Substitutions in an antibody Fv modelled against a KTSC domain-containing protein

Target, a KTSC domain-containing protein from Salibacter: MRIIKTIPNENFTVTIFDMNEKYVVKLEGGSIEQSYKVSKDGFSGVEELEEMLDDEFYDNAIKEHIALHDNLKKSYGRLKKKSST

Starting heavy and light chains, each numbered sequentially: VH: EVQLVESGAEVKKPGASVKVSCKASGYTSTYYYIHWVRQAPGQRLEWMGWILSYDGETKYSQKFQDRVTITRDTSASTAYMELSSLRSEDTAIYYCARGIPYFSSGYFPYTPLLISYWGQGTLVTVSS VL: QSALTQPASVSGSPGQSITISCTGTSSDVGDFYYVSWFQQHPGKAPKLMLYDVSKRASGVSSRFSGSKSGNTASLTISGLQAEDEADYYCSSDASGGKYVFGGGTKLTVL

Modelled complex:
Amino acid sequence: MRIIKTIPNENFTVTIFDMNEKYVVKLEGGSIEQSYKVSKDGFSGVEELEEMLDDEFYDNAIKEHIALHDNLKKSYGRLKKKSST
Amino acid sequence: EVQLVESGAEVKKPGASVKVSCKASGYTSTYYYIHWVRQAPGQRLEWMGWILSYDGETKYSQKFQDRVTITRDTSASTAYMELSSLRSEDTAIYYCARGIPYFSSGYFPYTPLLISYWGQGTLVTVSS
Amino acid sequence: QSALTQPASVSGSPGQSITISCTGTSSDVGDFYYVSWFQQHPGKAPKLMLYDVSKRASGVSSRFSGSKSGNTASLTISGLQAEDEADYYCSSDASGGKYVFGGGTKLTVL
């Protein structure tokens, strides 16, 4: 897996990878990582993939990141409640 | 370039209300917080509350919660702070500031807010 | 009670190093004490200098550094210059999804 590009973003470390027949878009932020694997067959090149990663994509990615973190946080809370009893 | 531009200075009488606007530009995400922070002449910074632009969720300082209302207009990229029942001690510069979620495993299970950009401040003068 | 306590003033001479402390006083922030530092010159809006204790904001000189031990964060300015004379505020998240600023420290360069 080879890095093609890093995209500036205020919330995530955003990296596009070349993985043989696929692009991989990775959004890294704290305890959670989002990884999107898409077939290259759907794109004329990495520039078209970048166009798909629009404002709405990133807004929703932030929302989903918080939801995934919340799931982990709630599970942590259930664990700590058991420990305190 | 991220910019926050606030509305112009206001002069009000005691008992009136003031509504200050904060227009955000230079970024494309709607998932950000607008904090409102005031500073009386020669005094410390004082946090009043925030609004999440994405869904309109608010939090208020206990000191201000009975008199402050923070709203937003997503289509205009603008947040508003309204302070009612004004007194002379409300004379201050009112700043807006942008916060975003700070994603770090070191603060698990908490997600802190990073404030990085500030408006120029709006002077509100309350005098008889 | 304020959750963040700073000294009212600190002074130093050009070329020296100075340190400004910020101590959390709320039990609600003890384990998750996230600290930002802001510089404010007279008549200007605050400017972010450091976040996450020690990370410098874009364009901020490496003369500004930060650290934390327990519930006390520190801002250190090395090679003190006249333009460093300003008010400095620490900040952190507070319980209930709220936010707090320290009382501010006036730095005087003599």

All structures and binding effects described here were computed, and none should be taken as an experimental result.

1. Heavy Y31I was predicted to be severely damaging, and the starting design remained the parent sequence. In CDR-H1, the tyrosine had rested against the target's helical residues I62 and I66, whereas the isoleucine candidate could not be docked with confidence. Isoleucine is hydrophobic too, but its short, branched side chain probably could not cover the same surface as a ring.

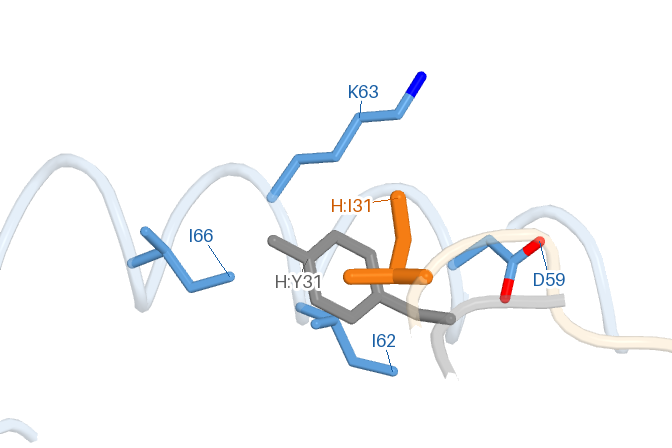
Heavy Y31I near target D59, I62, K63 and I66, with the old side chain gray, the new one orange and target residues blue. Throughout, dashed lines are the polar contacts of just the one model drawn; only those that persist from model to model count as bonds in the text.

2. Heavy Y110E ranked higher and became the parent sequence. This CDR-H3 tyrosine had only grazed target H69. Glutamate lay against target K73 and formed a salt bridge with it, while heavy T111 gained contact with target H69. Trading a little-used ring for a charge complementary to the lysine plausibly accounted for the gain.

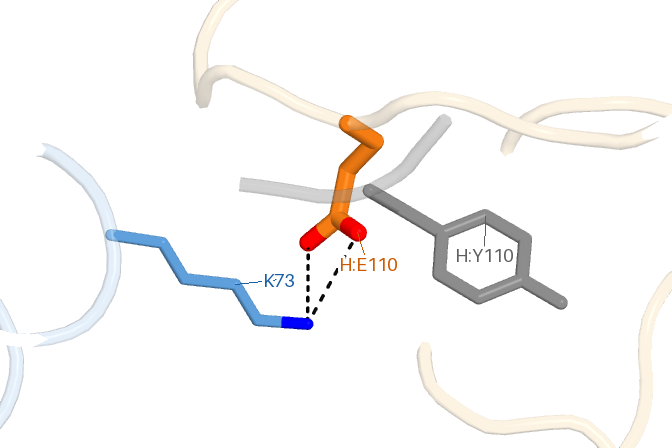
Heavy Y110E beside target K73.

3. Heavy S29G was predicted to be advantageous and was carried forward. The CDR-H1 serine had hydrogen-bonded to target D59, but glycine only brushed target D55 and D59, and heavy P109 lost its contact with target H69. These losses did not explain the improvement. Glycine's greater backbone freedom may have let the loop settle more comfortably.

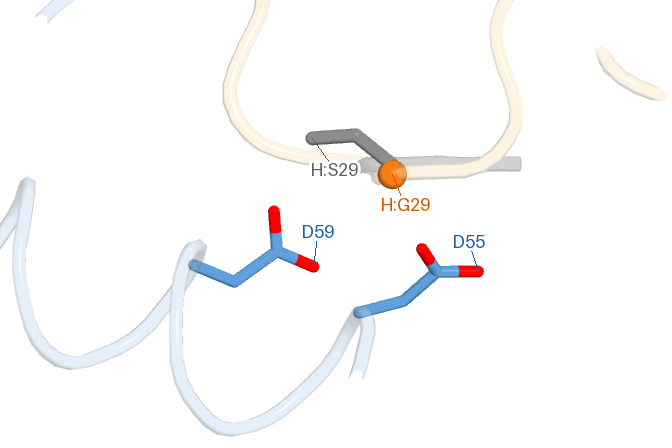
Heavy S29G with target D55 and D59.

4. Heavy G106I was predicted to be tolerated, ranking about level with the parent sequence, which was kept. Neither residue at this CDR-H3 position touched the target consistently. Heavy F103 picked up target H69 while heavy S105 lost target G30, suggesting a small rearrangement of the loop with no net benefit.

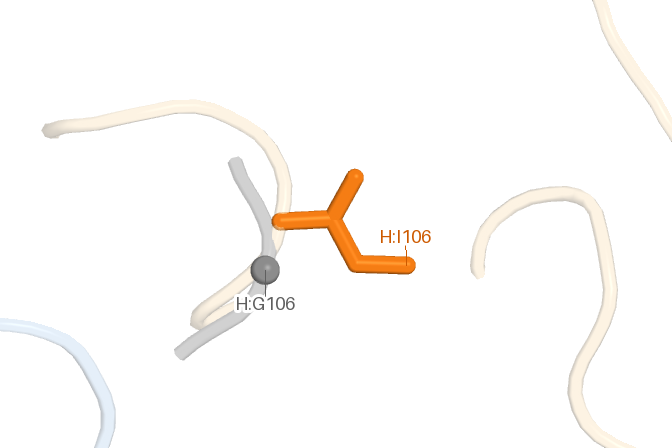
Heavy G106I, with no target residue close enough to be drawn.

5. Heavy Y31Q + S104H ranked far lower and was dropped. Heavy Q31 kept the tyrosine's backbone hydrogen bond to target D59 and its packing against D59, I62 and K63, but did not reach I66. In CDR-H3, heavy S104 had scarcely met target G30; histidine lay against target N11, F12 and T13, hydrogen-bonding to T13 and the backbone of N9 and F12. Heavy Y27 gained a hydrogen bond to target D59, while heavy Y54 in CDR-H2 lost its contacts with target D59 and N60. The new bonds did not rescue the pair, and this candidate alone could not assign blame.

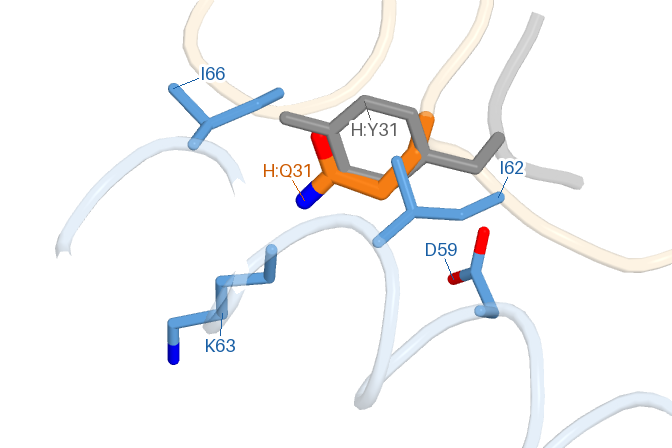
Heavy Y31Q with target D59, I62, K63 and I66.

6. Heavy F103L was predicted to be damaging and was not kept. The CDR-H3 phenylalanine had nestled among target N11, F12, G29, H65 and I66, where loop and strand residues meet a helix, with a backbone-to-backbone hydrogen bond to G30. Leucine preserved that bond and gained target I62 but lost G29 and I66, and heavy S105 slipped off target G30. The smaller side chain apparently filled this site less completely.

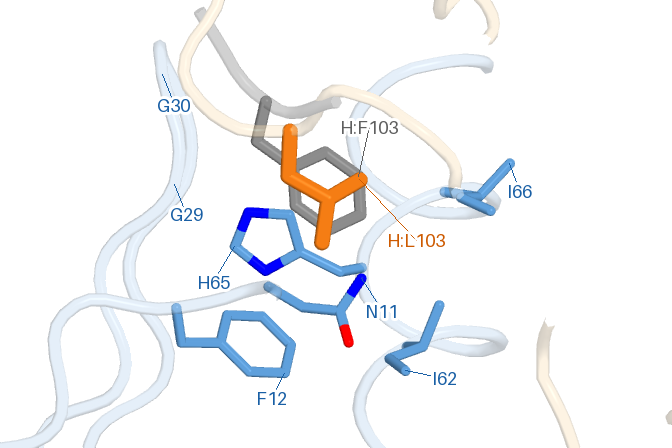
Heavy F103L among target N11, F12, G29, G30, I62, H65 and I66.

7. Heavy Y31Q by itself ranked far below the parent sequence, which stayed in place. Glutamine again held target D59, I62 and K63 while missing I66, and heavy Y54 again lost target D59 and N60. Heavy P109 shifted from target K73 to H69. This substitution was therefore enough to cause a drop like that of candidate 5, perhaps because the ring both covered the hydrophobic patch and helped position heavy Y54.

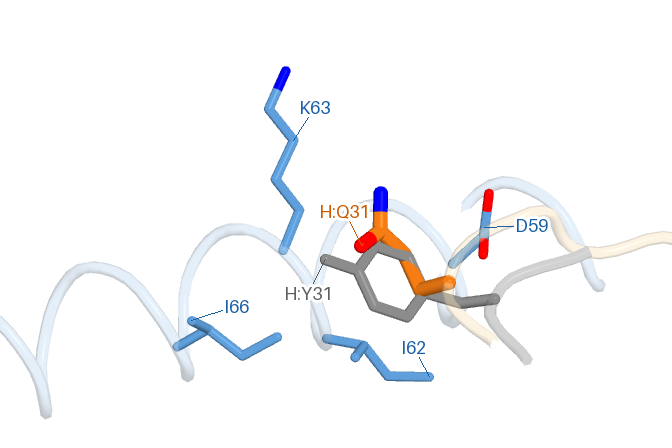
Heavy Y31Q alongside target D59, I62, K63 and I66.

8. Heavy I100L ranked lower and was set aside. In CDR-H3, isoleucine had leaned on target loop residue E10, and leucine touched both E10 and N11. Heavy Y27 also gained target E10, and heavy T111 gained target I66. The added contacts left the decline unexplained, although isoleucine's branching near the backbone may have better supported the loop's shape.

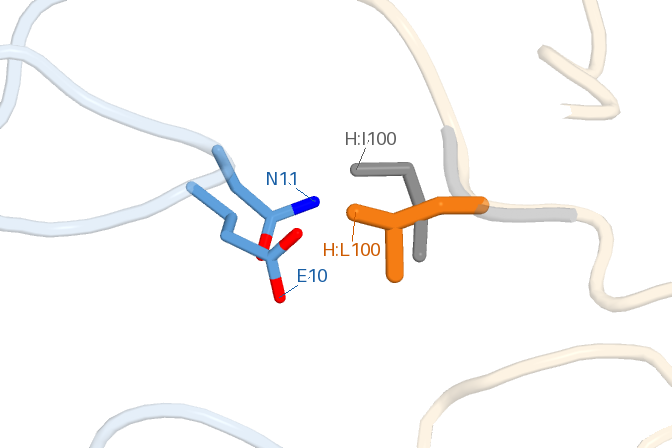
Heavy I100L next to target E10 and N11.

9. Heavy Y31L + S104R was predicted to be severely damaging, leaving the parent sequence unchanged. No reliable binding arrangement emerged to compare with heavy Y31's hold on the target helix or heavy S104's faint contact with target G30. The result fitted the earlier sensitivity to losing the tyrosine, but the bulky, charged arginine could also have contributed.

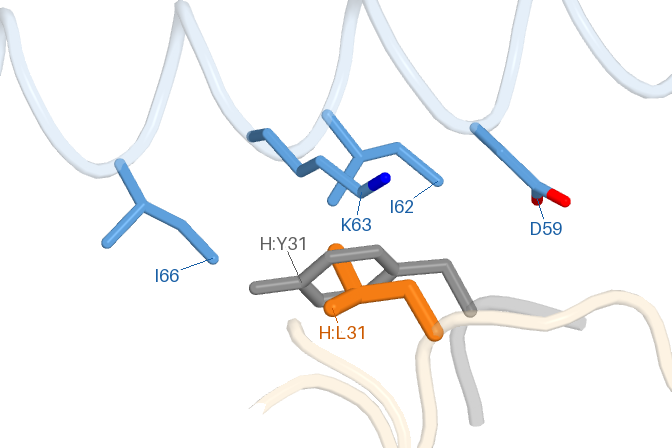
Heavy Y31L with target D59, I62, K63 and I66.

10. Heavy F103I ranked far lower and was discarded. Isoleucine retained target F12, G29, H65 and the backbone bond to G30, and gained I62, but gave up N11 and I66. Heavy P101 lost its backbone hydrogen bond to target N11, and heavy S105 lost target G30. As with leucine, hydrophobicity seemed insufficient without the shape of the phenyl ring.

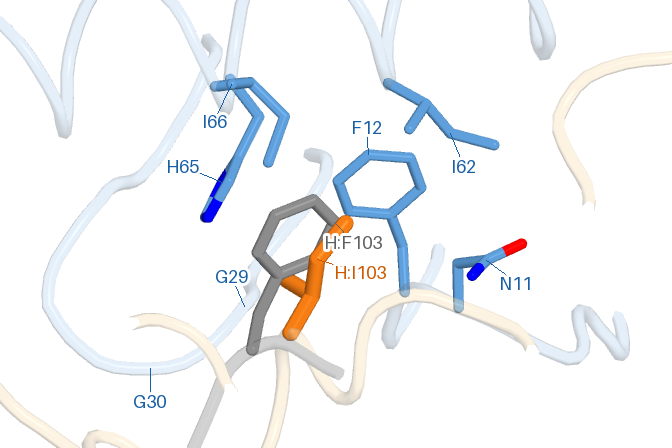
Heavy F103I among target N11, F12, G29, G30, I62, H65 and I66.

11. Heavy G106I + P109T was predicted to be advantageous and became the new parent sequence. Heavy I106 skimmed target H69, where glycine had made no steady contact. Heavy P109 had rested on target K73, whereas threonine made a backbone hydrogen bond to target H69. Heavy S105 exchanged packing on target G30 for a backbone hydrogen bond to S31, and heavy Y107 settled onto target L72 and Y76 as heavy F108 left L72. Removing proline frees a backbone NH and relaxes the chain, which may have let CDR-H3 reseat. Heavy G106I alone had been neutral, pointing to P109T or the combination, but P109T was not tried separately.

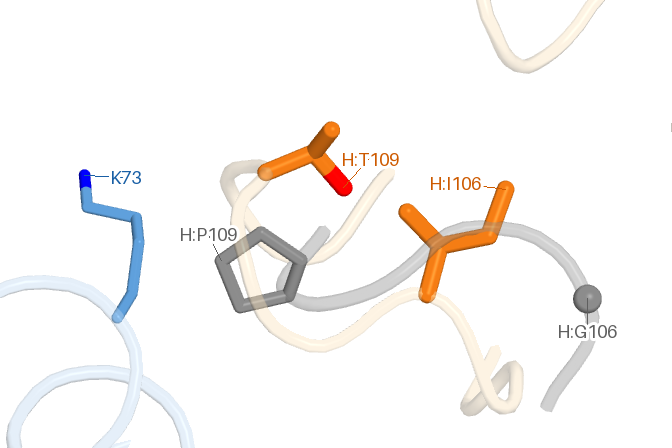
Heavy G106I + P109T near target K73, with the old binder laid onto the new pose.

12. Heavy Y107I was predicted to be tolerated, with no real change in rank, and was not adopted. Isoleucine kept the tyrosine's contact with target Y76 but not L72, and heavy F103 lost its backbone bond to target G30. This part of the helix seemed content with a smaller hydrophobic partner.

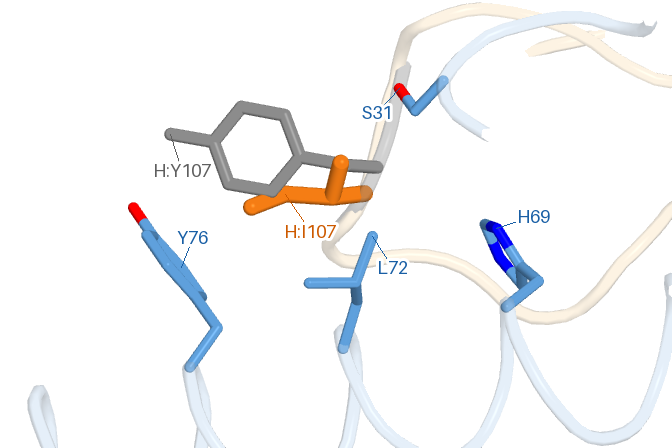
Heavy Y107I with target S31, H69, L72 and Y76.

13. Heavy F108Y ranked about the same as the parent sequence, so phenylalanine stayed. Both rings lay against target Y76 from CDR-H3. The added hydroxyl found no hydrogen-bond partner on the target and apparently caused no obstruction.

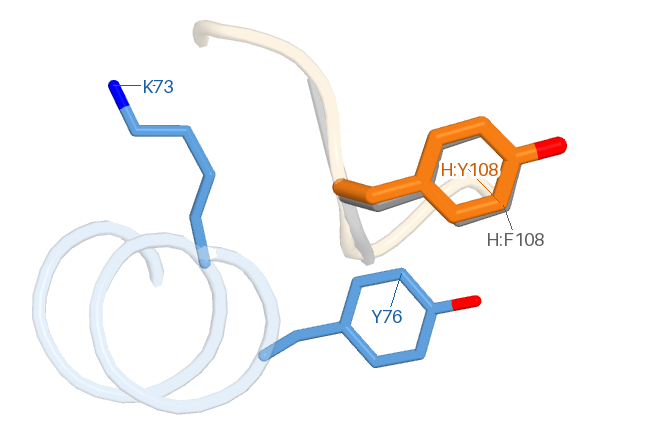
Heavy F108Y near target K73 and Y76.

14. Heavy S104A was predicted to be tolerated but brought no gain and was not retained. Serine and alanine both made only glancing contact with target G30 and S31, suggesting that the hydroxyl contributed little. Heavy E110 came close to the like-charged target D70, without an evident overall cost.

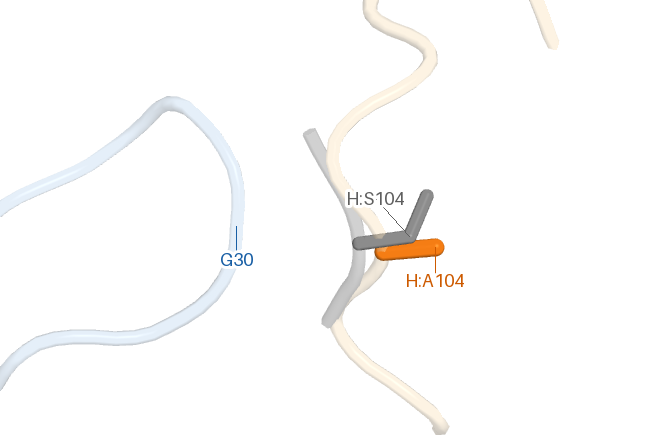
Heavy S104A beside target G30.

15. Heavy Y107F left the ranking essentially unchanged, and the parent sequence stood. Phenylalanine covered target L72 and Y76 as tyrosine had, although heavy F103 again lost its backbone bond to target G30. Together with the isoleucine result, this suggested that nonpolar contact mattered more here than the hydroxyl.

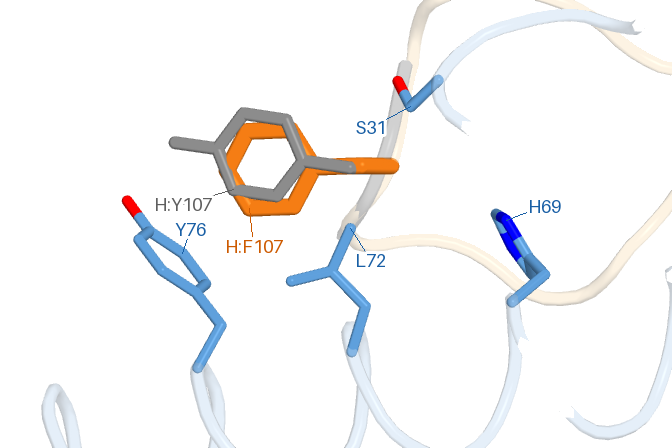
Heavy Y107F with target S31, H69, L72 and Y76.

16. Heavy F103Y was predicted to be severely damaging and was rejected. Tyrosine kept target G29, H65 and the backbone bond to G30, but lost N11, F12 and I66 and touched H69 instead. Heavy P101 also lost its bond to target N11. The site probably could not accommodate the extra polar hydroxyl without displacing the ring. All three replacements of heavy F103 had lost target I66.

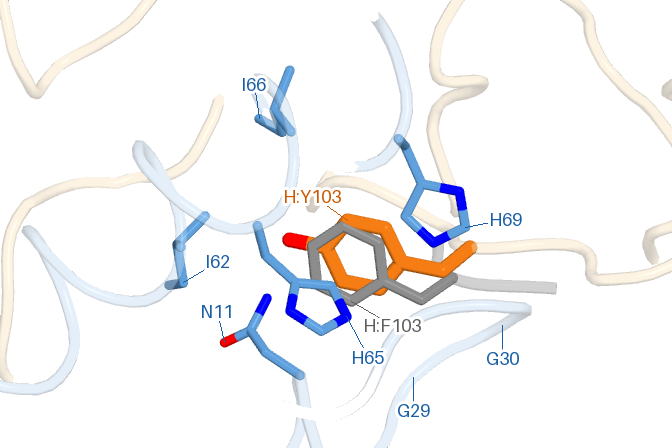
Heavy F103Y among target N11, G29, G30, I62, H65, I66 and H69.

17. Heavy Y31N ranked far lower and was not carried forward. The tyrosine's contacts along target D59, I62, K63 and I66 gave way to a complex too uncertain to interpret. Short, polar asparagine presumably failed, like the other non-aromatic replacements, to span this stretch of helix.

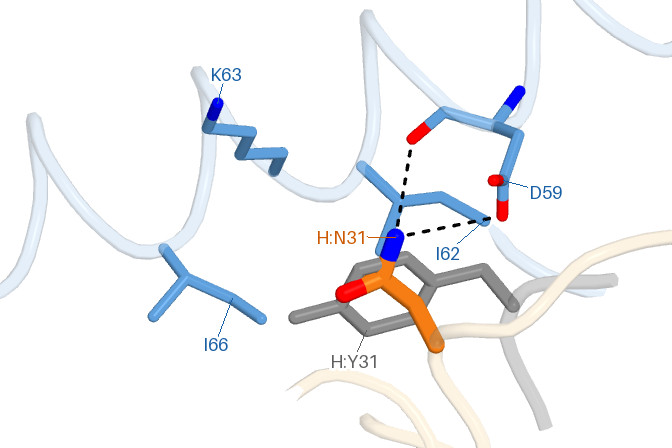
Heavy Y31N with target D59, I62, K63 and I66.

18. Heavy I106S + E110Y was predicted to be damaging, and the parent sequence was retained. Serine lost heavy I106's slight contact with target H69. Heavy E110 had by then only grazed target H69 and K73, whereas tyrosine lay against I66, H69 and D70 and hydrogen-bonded to D70. However, heavy Y107 lost target L72 and Y76, and heavy F103 lost target F12 while gaining H69. Those disruptions may have outweighed the new contacts, though the two substitutions' effects could not be separated.

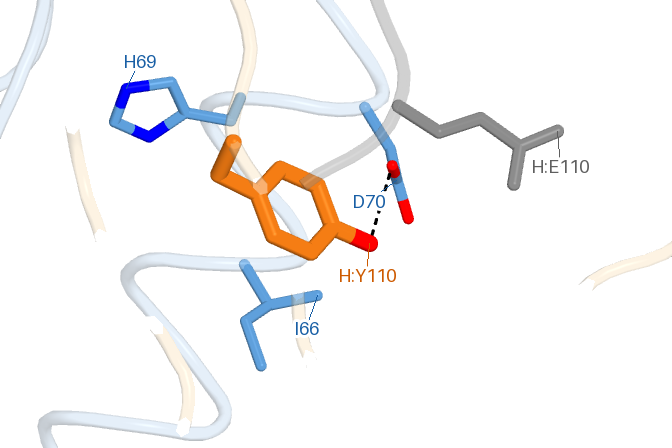
Heavy E110Y near target I66, H69 and D70, with the old binder laid onto the new pose.

Candidate 11 was the best overall, carrying heavy S29G + G106I + P109T + Y110E with the light chain unchanged. It ranked far higher than the starting design, and its interface was predicted with confidence.

Final sequences: VH: EVQLVESGAEVKKPGASVKVSCKASGYTGTYYYIHWVRQAPGQRLEWMGWILSYDGETKYSQKFQDRVTITRDTSASTAYMELSSLRSEDTAIYYCARGIPYFSSIYFTETPLLISYWGQGTLVTVSS VL: QSALTQPASVSGSPGQSITISCTGTSSDVGDFYYVSWFQQHPGKAPKLMLYDVSKRASGVSSRFSGSKSGNTASLTISGLQAEDEADYYCSSDASGGKYVFGGGTKLTVL

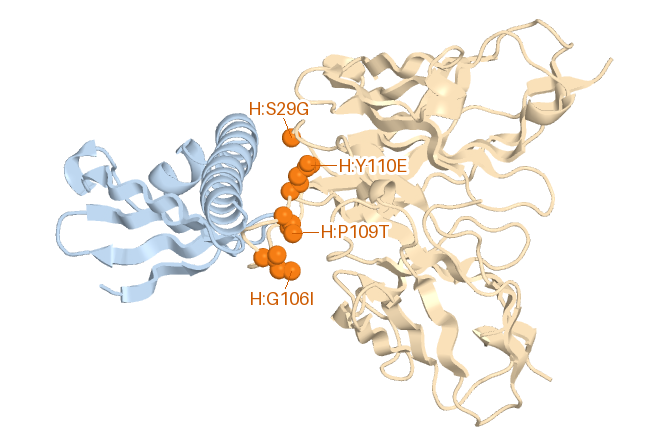
The final complex, with the target pale blue, the binder pale orange and side chains that differ from the start as orange spheres.

The predictions favored a heavy-chain interface built around two aromatic residues: tyrosine at heavy 31, spanning target D59, I62, K63 and I66, and phenylalanine at heavy 103, between target N11, F12, G29, H65 and I66. Around them, heavy T28, T30 and Y54 hydrogen-bonded to target D55, D59 and N60, respectively, and heavy R98 paired with target E10, although these positions were never varied. The CDR-H3 backbone added bonds to target N11, G30, S31 and H69.

Elsewhere, the models preferred glycine at heavy 29, isoleucine over leucine at heavy 100, and heavy I106 together with T109. Glutamate was favored over tyrosine at heavy 110, though its salt bridge to target K73 did not persist in the final model. Near target Y76 there was more latitude: heavy 107 accepted tyrosine, phenylalanine or isoleucine, and heavy 108 accepted either phenylalanine or tyrosine. Serine and alanine both suited heavy 104. The predictions argued against aliphatic or amide side chains at heavy 31, against aliphatic side chains or an added hydroxyl at heavy 103, and against gaining peripheral contacts at the expense of either ring's fit.